# Designing a minibinder against ribonuclease VapC

The target is ribonuclease VapC from Sphingomonadales, with this sequence: MTEPAFLLDTNILIYLIDGTSETLRARVEDREPGELITSTLCVAEAAFGLRDDPAAQARLDMLLDIVKPAPFTLEAARQFPGVPFRRGKLDRFIAAHVLALGLVLVTNNPGDFADVPNLRIENWTI

The starting design is a minibinder of 74 residues: MSPYVRRLIRRLFWKSLMYRMTMVVIKADPGDKKALKSAKKIGRRMARLEEKLPVAIANGGAEPDDDDDDDDDN

Structure prediction before any mutation:
Amino acid sequence: MTEPAFLLDTNILIYLIDGTSETLRARVEDREPGELITSTLCVAEAAFGLRDDPAAQARLDMLLDIVKPAPFTLEAARQFPGVPFRRGKLDRFIAAHVLALGLVLVTNNPGDFADVPNLRIENWTI
Amino acid sequence: MSPYVRRLIRRLFWKSLMYRMTMVVIKADPGDKKALKSAKKIGRRMARLEEKLPVAIANGGAEPDDDDDDDDDN
């Protein structure tokens, strides 16, 4: 079984189910399926945004069968003080989760995370 | 298994998933021209990979000297 290496953020999940980035698709296709995971926090954000779109919900479920959501754990919560505070931002918790897992965050908005020390970030949309 | 054959299988796996997701869009809206175009493109690329795979296996998993990257349609 391949070990996870990359955590996909919410927008990356959406781009994959909608096919909006050829560059992203090509980067994903070069990975073993087990290398890619996401966070239950990203799933929560995606589920909220897609709440009125049953076809998109179905596609998300198909993707999540392969890109498994990791639960937000006590270990992840303990990383939170090391993530710079930004009021009302879910991305602060996502950053803490990636740090706890020791993975690379895949996002199309690396600037949102540039202030987080020791966070490895890649943008697969470029 | 050779790295080349593994790459072909991996790419085919992901394209199959993307194709099935595109078919969900088409079933919900059969007039979605963007989804129809996408399904056609993915289908052609899957067909090319399906042609390459048995040839690669027959050649002991060797990658051809002329690297024809199907995903680079620039």

Every structure and binding verdict here comes from computation, not from experiment.

The binder meets the target mainly through its first helix. R6, R10, R11 and K15 form salt bridges with an acidic stretch made of target E29, D30 and E32. F13 and W14 lie against target P33 and I66, while L17, M21, V24 and V25 face the area around target R59 and M62. From the second helix, K41 pairs with target E22.

Each mutant is compared with the working design, the best so far. Residues belong to the binder unless marked as the target's.

## Along the first helix

Does changing R to K at position 10 and W to V at position 14 improve, impair or maintain binding?

Prediction: it likely impairs binding severely. R10 and W14 both hydrogen-bond to the target backbone, and W14 also covers a largely nonpolar patch including target V28, P33, L36 and I66. The mutant cannot be placed reliably on the target, so its contacts are unknown, and neither substitution can be blamed alone.

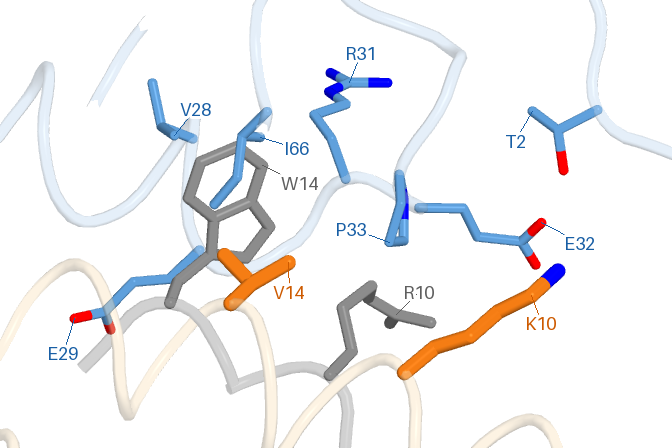
R to K at position 10 and W to V at position 14 near target V28, E32 and P33, with old side chains gray, new ones orange and target residues blue. Only one of the repeated predictions is pictured each time, with dashes for its possible hydrogen bonds; a bond that most other predictions lack is treated as absent in the text.

Does F to I at position 13 leave binding unchanged?

Prediction: no, binding goes down. F13 spans target P33 and I66, whereas isoleucine reaches only P33. Although L17 picks up target L63 and I66, this apparently does not make up for the broad aromatic ring.

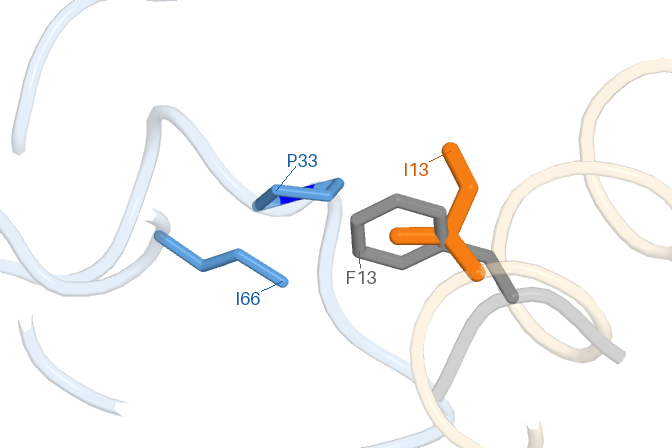
F to I at position 13, beside target P33 and I66.

How does a mutant with V to E at position 25 and E to R at position 50 bind?

Prediction: more tightly than the working design, so both substitutions are kept. Position 25 touches target R59 before and after, and position 50, in the second helix, has no lasting contact either way. K41 even loses its salt bridge to target E22. The contacts do not explain this gain.

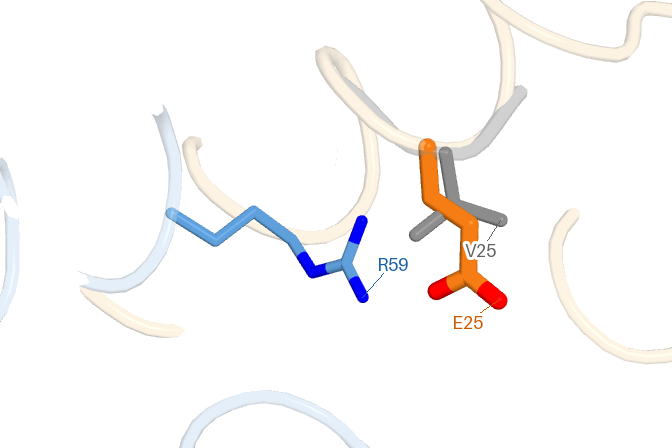
V to E at position 25, beside target R59.

Does E to A at position 25 weaken the interaction?

Prediction: no, the interaction tightens, and A25 is carried forward. Alanine still rests against target R59, suggesting that this site needs neither length nor negative charge. Elsewhere, D71 in the tail gains a salt bridge to target R25, while R6 loses its bridge to target E32, so the cause may not be local.

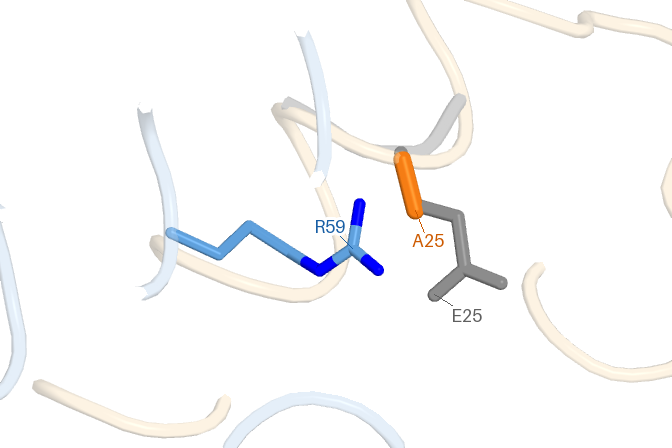
E to A at position 25, beside target R59.

What happens to binding with L to A at position 17 and M to E at position 18?

Prediction: it likely falls sharply. L17 lies against target M62, but alanine only grazes target I66. E18 keeps methionine's contact with target R25 and adds a salt bridge, yet sits near the negative target E29. Lost nonpolar contact and charge repulsion may both contribute.

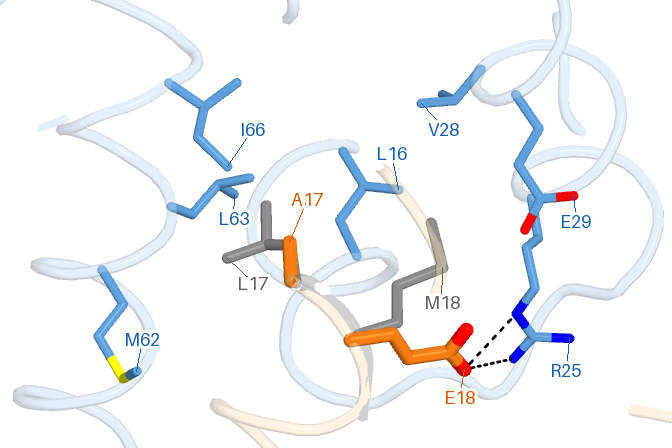
L to A at position 17 and M to E at position 18, near target R25, E29, M62 and I66.

## Across both helices

Is binding unchanged by M to F at position 18, M to I at position 21, S to R at position 38 and K to R at position 41?

Prediction: no, binding goes up, and all four join the working design. Where M18 meets only target R25, F18 also reaches target L16, V28 and E29. I21 retains target I17, R59 and M62 and adds target L63.

On the second helix, R38 touches target G19 and hydrogen-bonds to the backbone of target D18, where serine has no steady partner. R41 turns a glancing contact with target E22 into a salt bridge. Fuller nonpolar packing is a plausible cause, though this mutant isolates no single substitution.

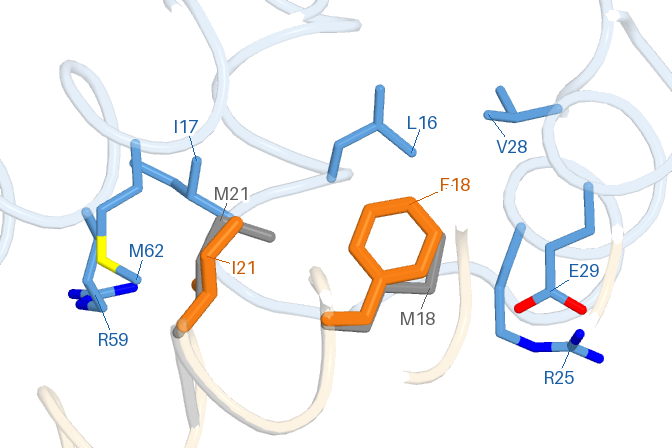
M to F at position 18 and M to I at position 21, among target L16, I17, R25, V28, R59 and M62.

How does E to P at position 51 compare with the working design?

Prediction: it binds about as well and is not adopted. Neither residue engages the target. Proline often disrupts helices, but this spot in the second helix seems to tolerate it.

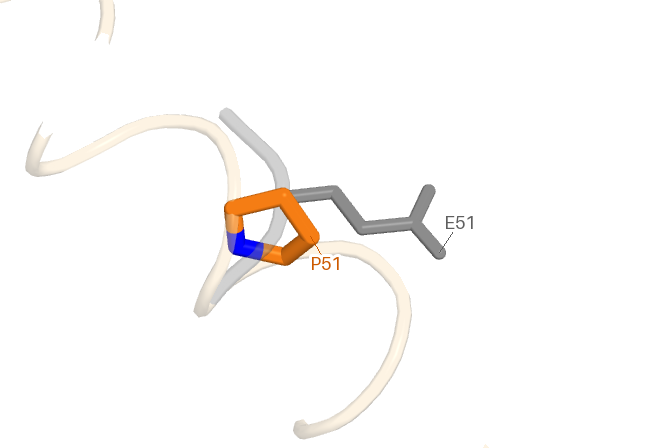
E to P at position 51, with no target residue close enough to draw.

## Around the target's acidic stretch and nonpolar patch

Do W to Y at position 14 and L to G at position 17 weaken the interaction?

Prediction: yes, greatly. Tyrosine keeps the hydrogen bond to the backbone of target V28 but loses the one to target R31, along with contact to target L36. Glycine scarcely reaches target I66, leucine's partner in the working design, and the binder shifts on the target. Smaller side chains and a more flexible helix could both be responsible.

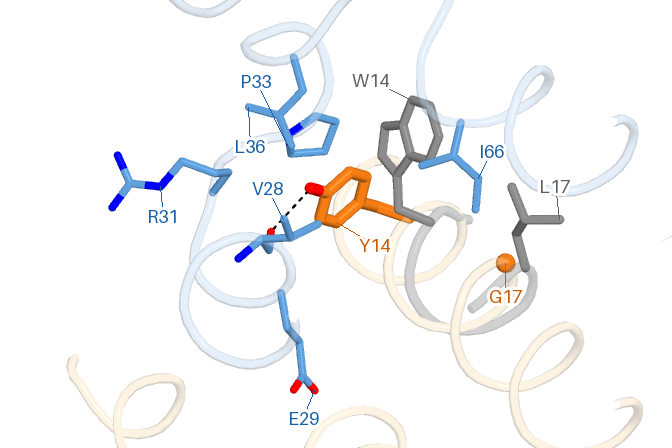
W to Y at position 14 and L to G at position 17 near target V28, R31 and I66, with the old binder laid onto the new pose.

Is binding improved, impaired or maintained by W to Y at position 14 and D to Y at position 71?

Prediction: likely impaired. Y14 touches target V28, E29 and P33, but lacks tryptophan's backbone hydrogen bonds and its reach to target L36 and I66. Y71 gives up the tail's salt bridge to target R25. Either loss could matter.

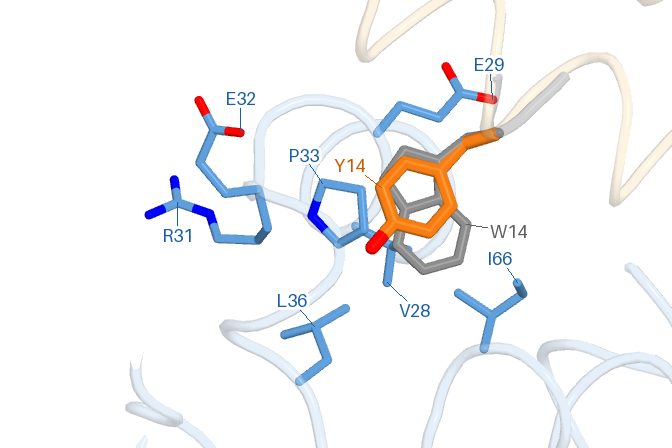
W to Y at position 14, among target V28, E29, P33, L36 and I66.

Do R to M at position 6 and R to P at position 10 leave binding unchanged?

Prediction: no, binding goes down. Both salt bridges to target E32 disappear, as does the hydrogen bond from R10 to the backbone of target D30. M6 finds no partner, and P10 merely brushes the surface. Removing positive charge opposite an acidic stretch probably hurts, and proline may also distort the first helix.

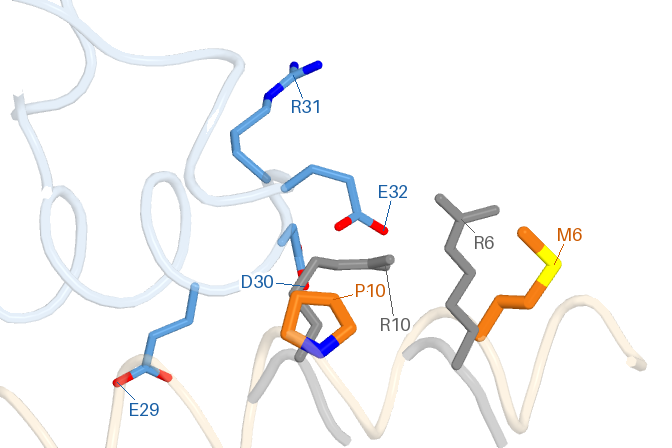
R to M at position 6 and R to P at position 10, facing target D30, R31 and E32.

How does a mutant with K to E at position 15 and R to N at position 38 bind?

Prediction: much like the working design, which stays. E15 still touches target E29, though the salt bridge becomes a meeting of like charges. N38 loses target G19 but preserves the hydrogen bond to the backbone of target D18. The K15 salt bridge therefore seems dispensable.

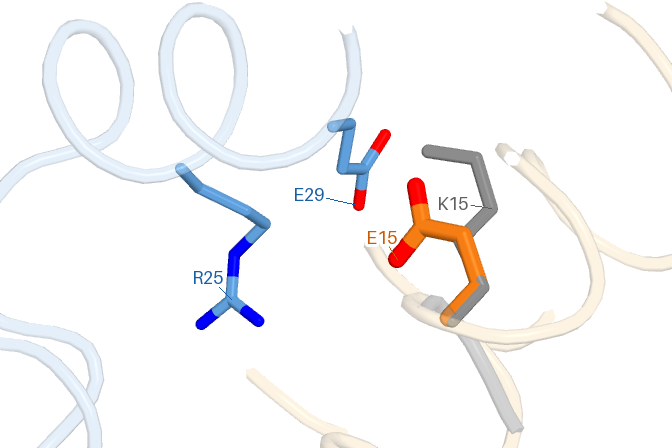
K to E at position 15, near target R25 and E29.

Does L to E at position 17 weaken the interaction?

Prediction: yes, it does. Both side chains lie against target I66, so the difference probably comes from chemistry. Glutamate must shed some water to sit beside an isoleucine, which offers its charge nothing in return.

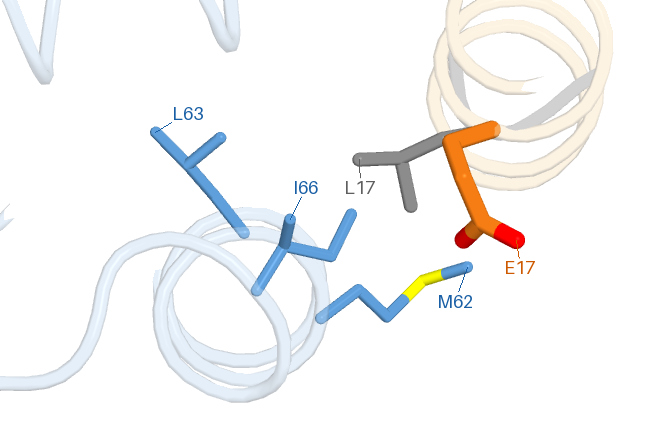
L to E at position 17, near target M62, L63 and I66.

Does W to Y at position 14, on its own, improve, impair or maintain binding?

Prediction: it likely impairs binding. Tyrosine retains target V28 and E29, but loses target P33, L36 and I66 and the backbone hydrogen bonds. An aromatic ring alone appears insufficient. Tryptophan's larger ring system can cover the patch while also donating a hydrogen bond.

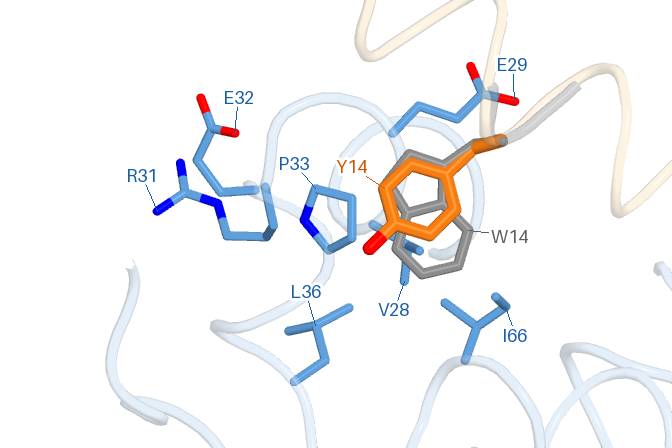
W to Y at position 14, beside target V28, R31, P33, L36 and I66.

## The second helix, the loops and the first helix's contact face

Does R to A at position 38 leave binding unchanged?

Prediction: yes, essentially, and R38 stays. Alanine abandons target D18 and G19 at no evident cost. This suggests that the earlier gain from four substitutions owes little to R38.

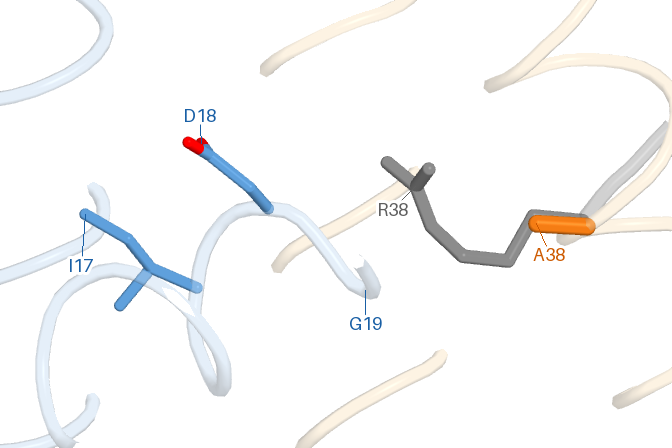
R to A at position 38, near target I17, D18 and G19.

How does binding compare after F to S at position 18 and D to G at position 71?

Prediction: it is weaker than in the working design. Small, polar serine loses all of phenylalanine's contact with target L16, R25, V28 and E29, and glycine loses the salt bridge to target R25. The missing ring is a plausible cause, but its effect cannot be separated from the tail's.

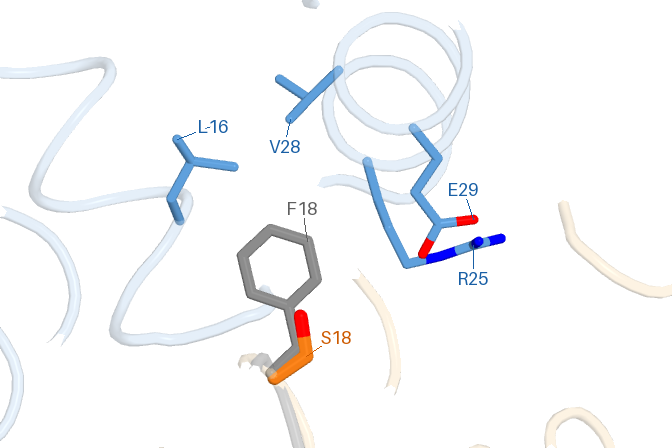
F to S at position 18, facing target L16, R25, V28 and E29.

Is the interaction weakened by L to I at position 8, D to N at position 32, and K to A at positions 34 and 40?

Prediction: no, it is essentially unaffected, and none is kept. These positions lie in the first helix, the connecting loop and the second helix. None holds a contact with the target before or after, which probably explains their tolerance.

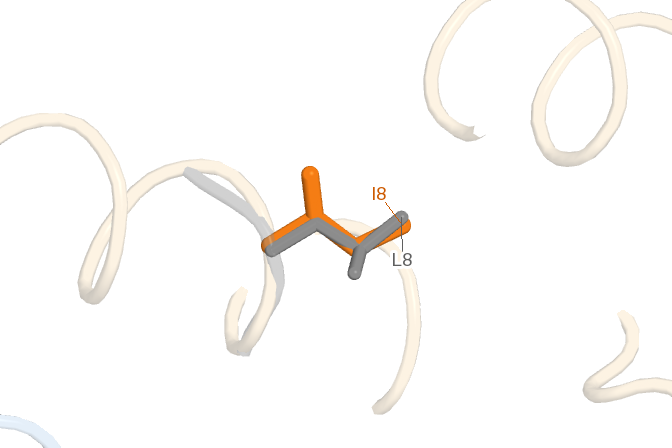
L to I at position 8, with no target residue near enough to show.

What happens to binding with M to P at position 1 and A to P at position 62?

Prediction: it is likely maintained, and the working design stands. Both are loop positions with no steady target contact in either form. A salt bridge appears between R7 and target D30, without evident benefit.

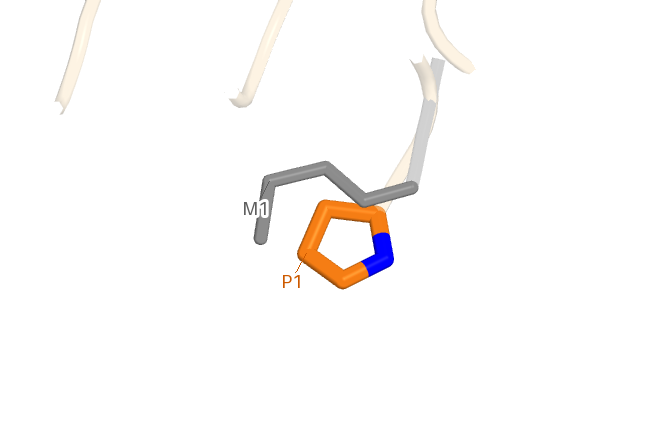
M to P at position 1, with no target residue within drawing range.

Is binding unchanged by F to Q at position 18, I to L at position 21, V to N at position 24 and R to Y at position 45?

Prediction: no, it drops steeply. Q18 retains only target R25, and L21 loses target I17 and L63. N24 keeps valine's contacts with target R59 and M62 and adds a hydrogen bond to that arginine, while Y45 forfeits a salt bridge to target E22. The new hydrogen bond apparently cannot offset the combined losses.

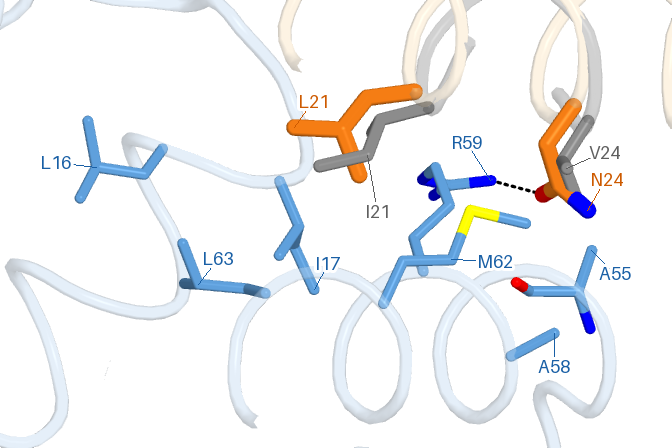
I to L at position 21 and V to N at position 24, near target I17, R59, M62 and L63.

How does a mutant with only W to V at position 14 bind?

Prediction: far more weakly than the working design. Valine touches just target E29. Its side chain cannot hydrogen-bond to the target backbone and seems too short to reach target P33, L36 and I66. The penalty exceeds tyrosine's, consistent with a site that rewards a large, flat side chain.

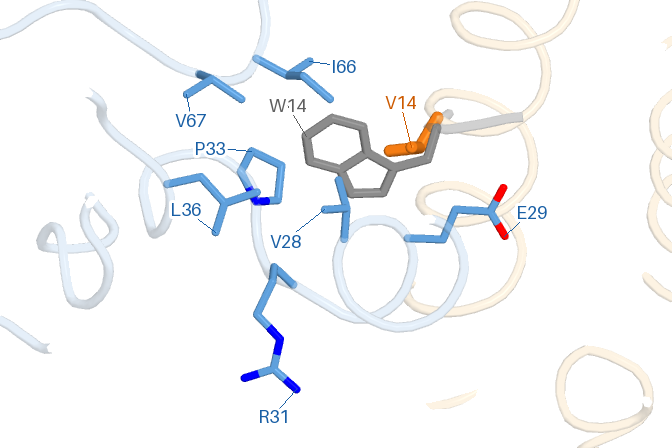
W to V at position 14, among target V28, E29, P33, L36 and I66.

## The whole interface

The best design overall is this one: MSPYVRRLIRRLFWKSLFYRITMVAIKADPGDKKALKRAKRIGRRMARLREKLPVAIANGGAEPDDDDDDDDDN

It differs from the start by F18, I21, A25, R38, R41 and R50. It is predicted to bind far better, and its interface is modelled with confidence.

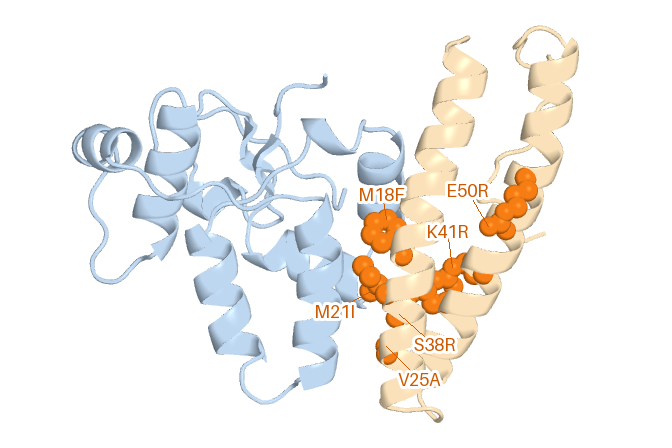
The final complex, with the target pale blue, the binder pale orange and side chains that differ from the start as orange spheres.

What does this target want from a binder? The predictions favor a helix with a continuous nonpolar face, anchored by tryptophan at position 14, which covers target P33, L36 and I66 and hydrogen-bonds to the backbone of target V28 and R31. Single substitutions also favor phenylalanine over isoleucine at 13, leucine over glutamate at 17 and alanine over glutamate at 25. Grouped substitutions point, less directly, to phenylalanine at 18, isoleucine at 21 and arginines at 6 and 10 facing the target's acidic stretch.

Positions 15 and 38 appear tolerant, as do most tested positions away from the interface. The predictions argue against shrinking W14, putting tiny or polar side chains at 17 and 18, or giving up nonpolar packing in exchange for an extra salt bridge or hydrogen bond.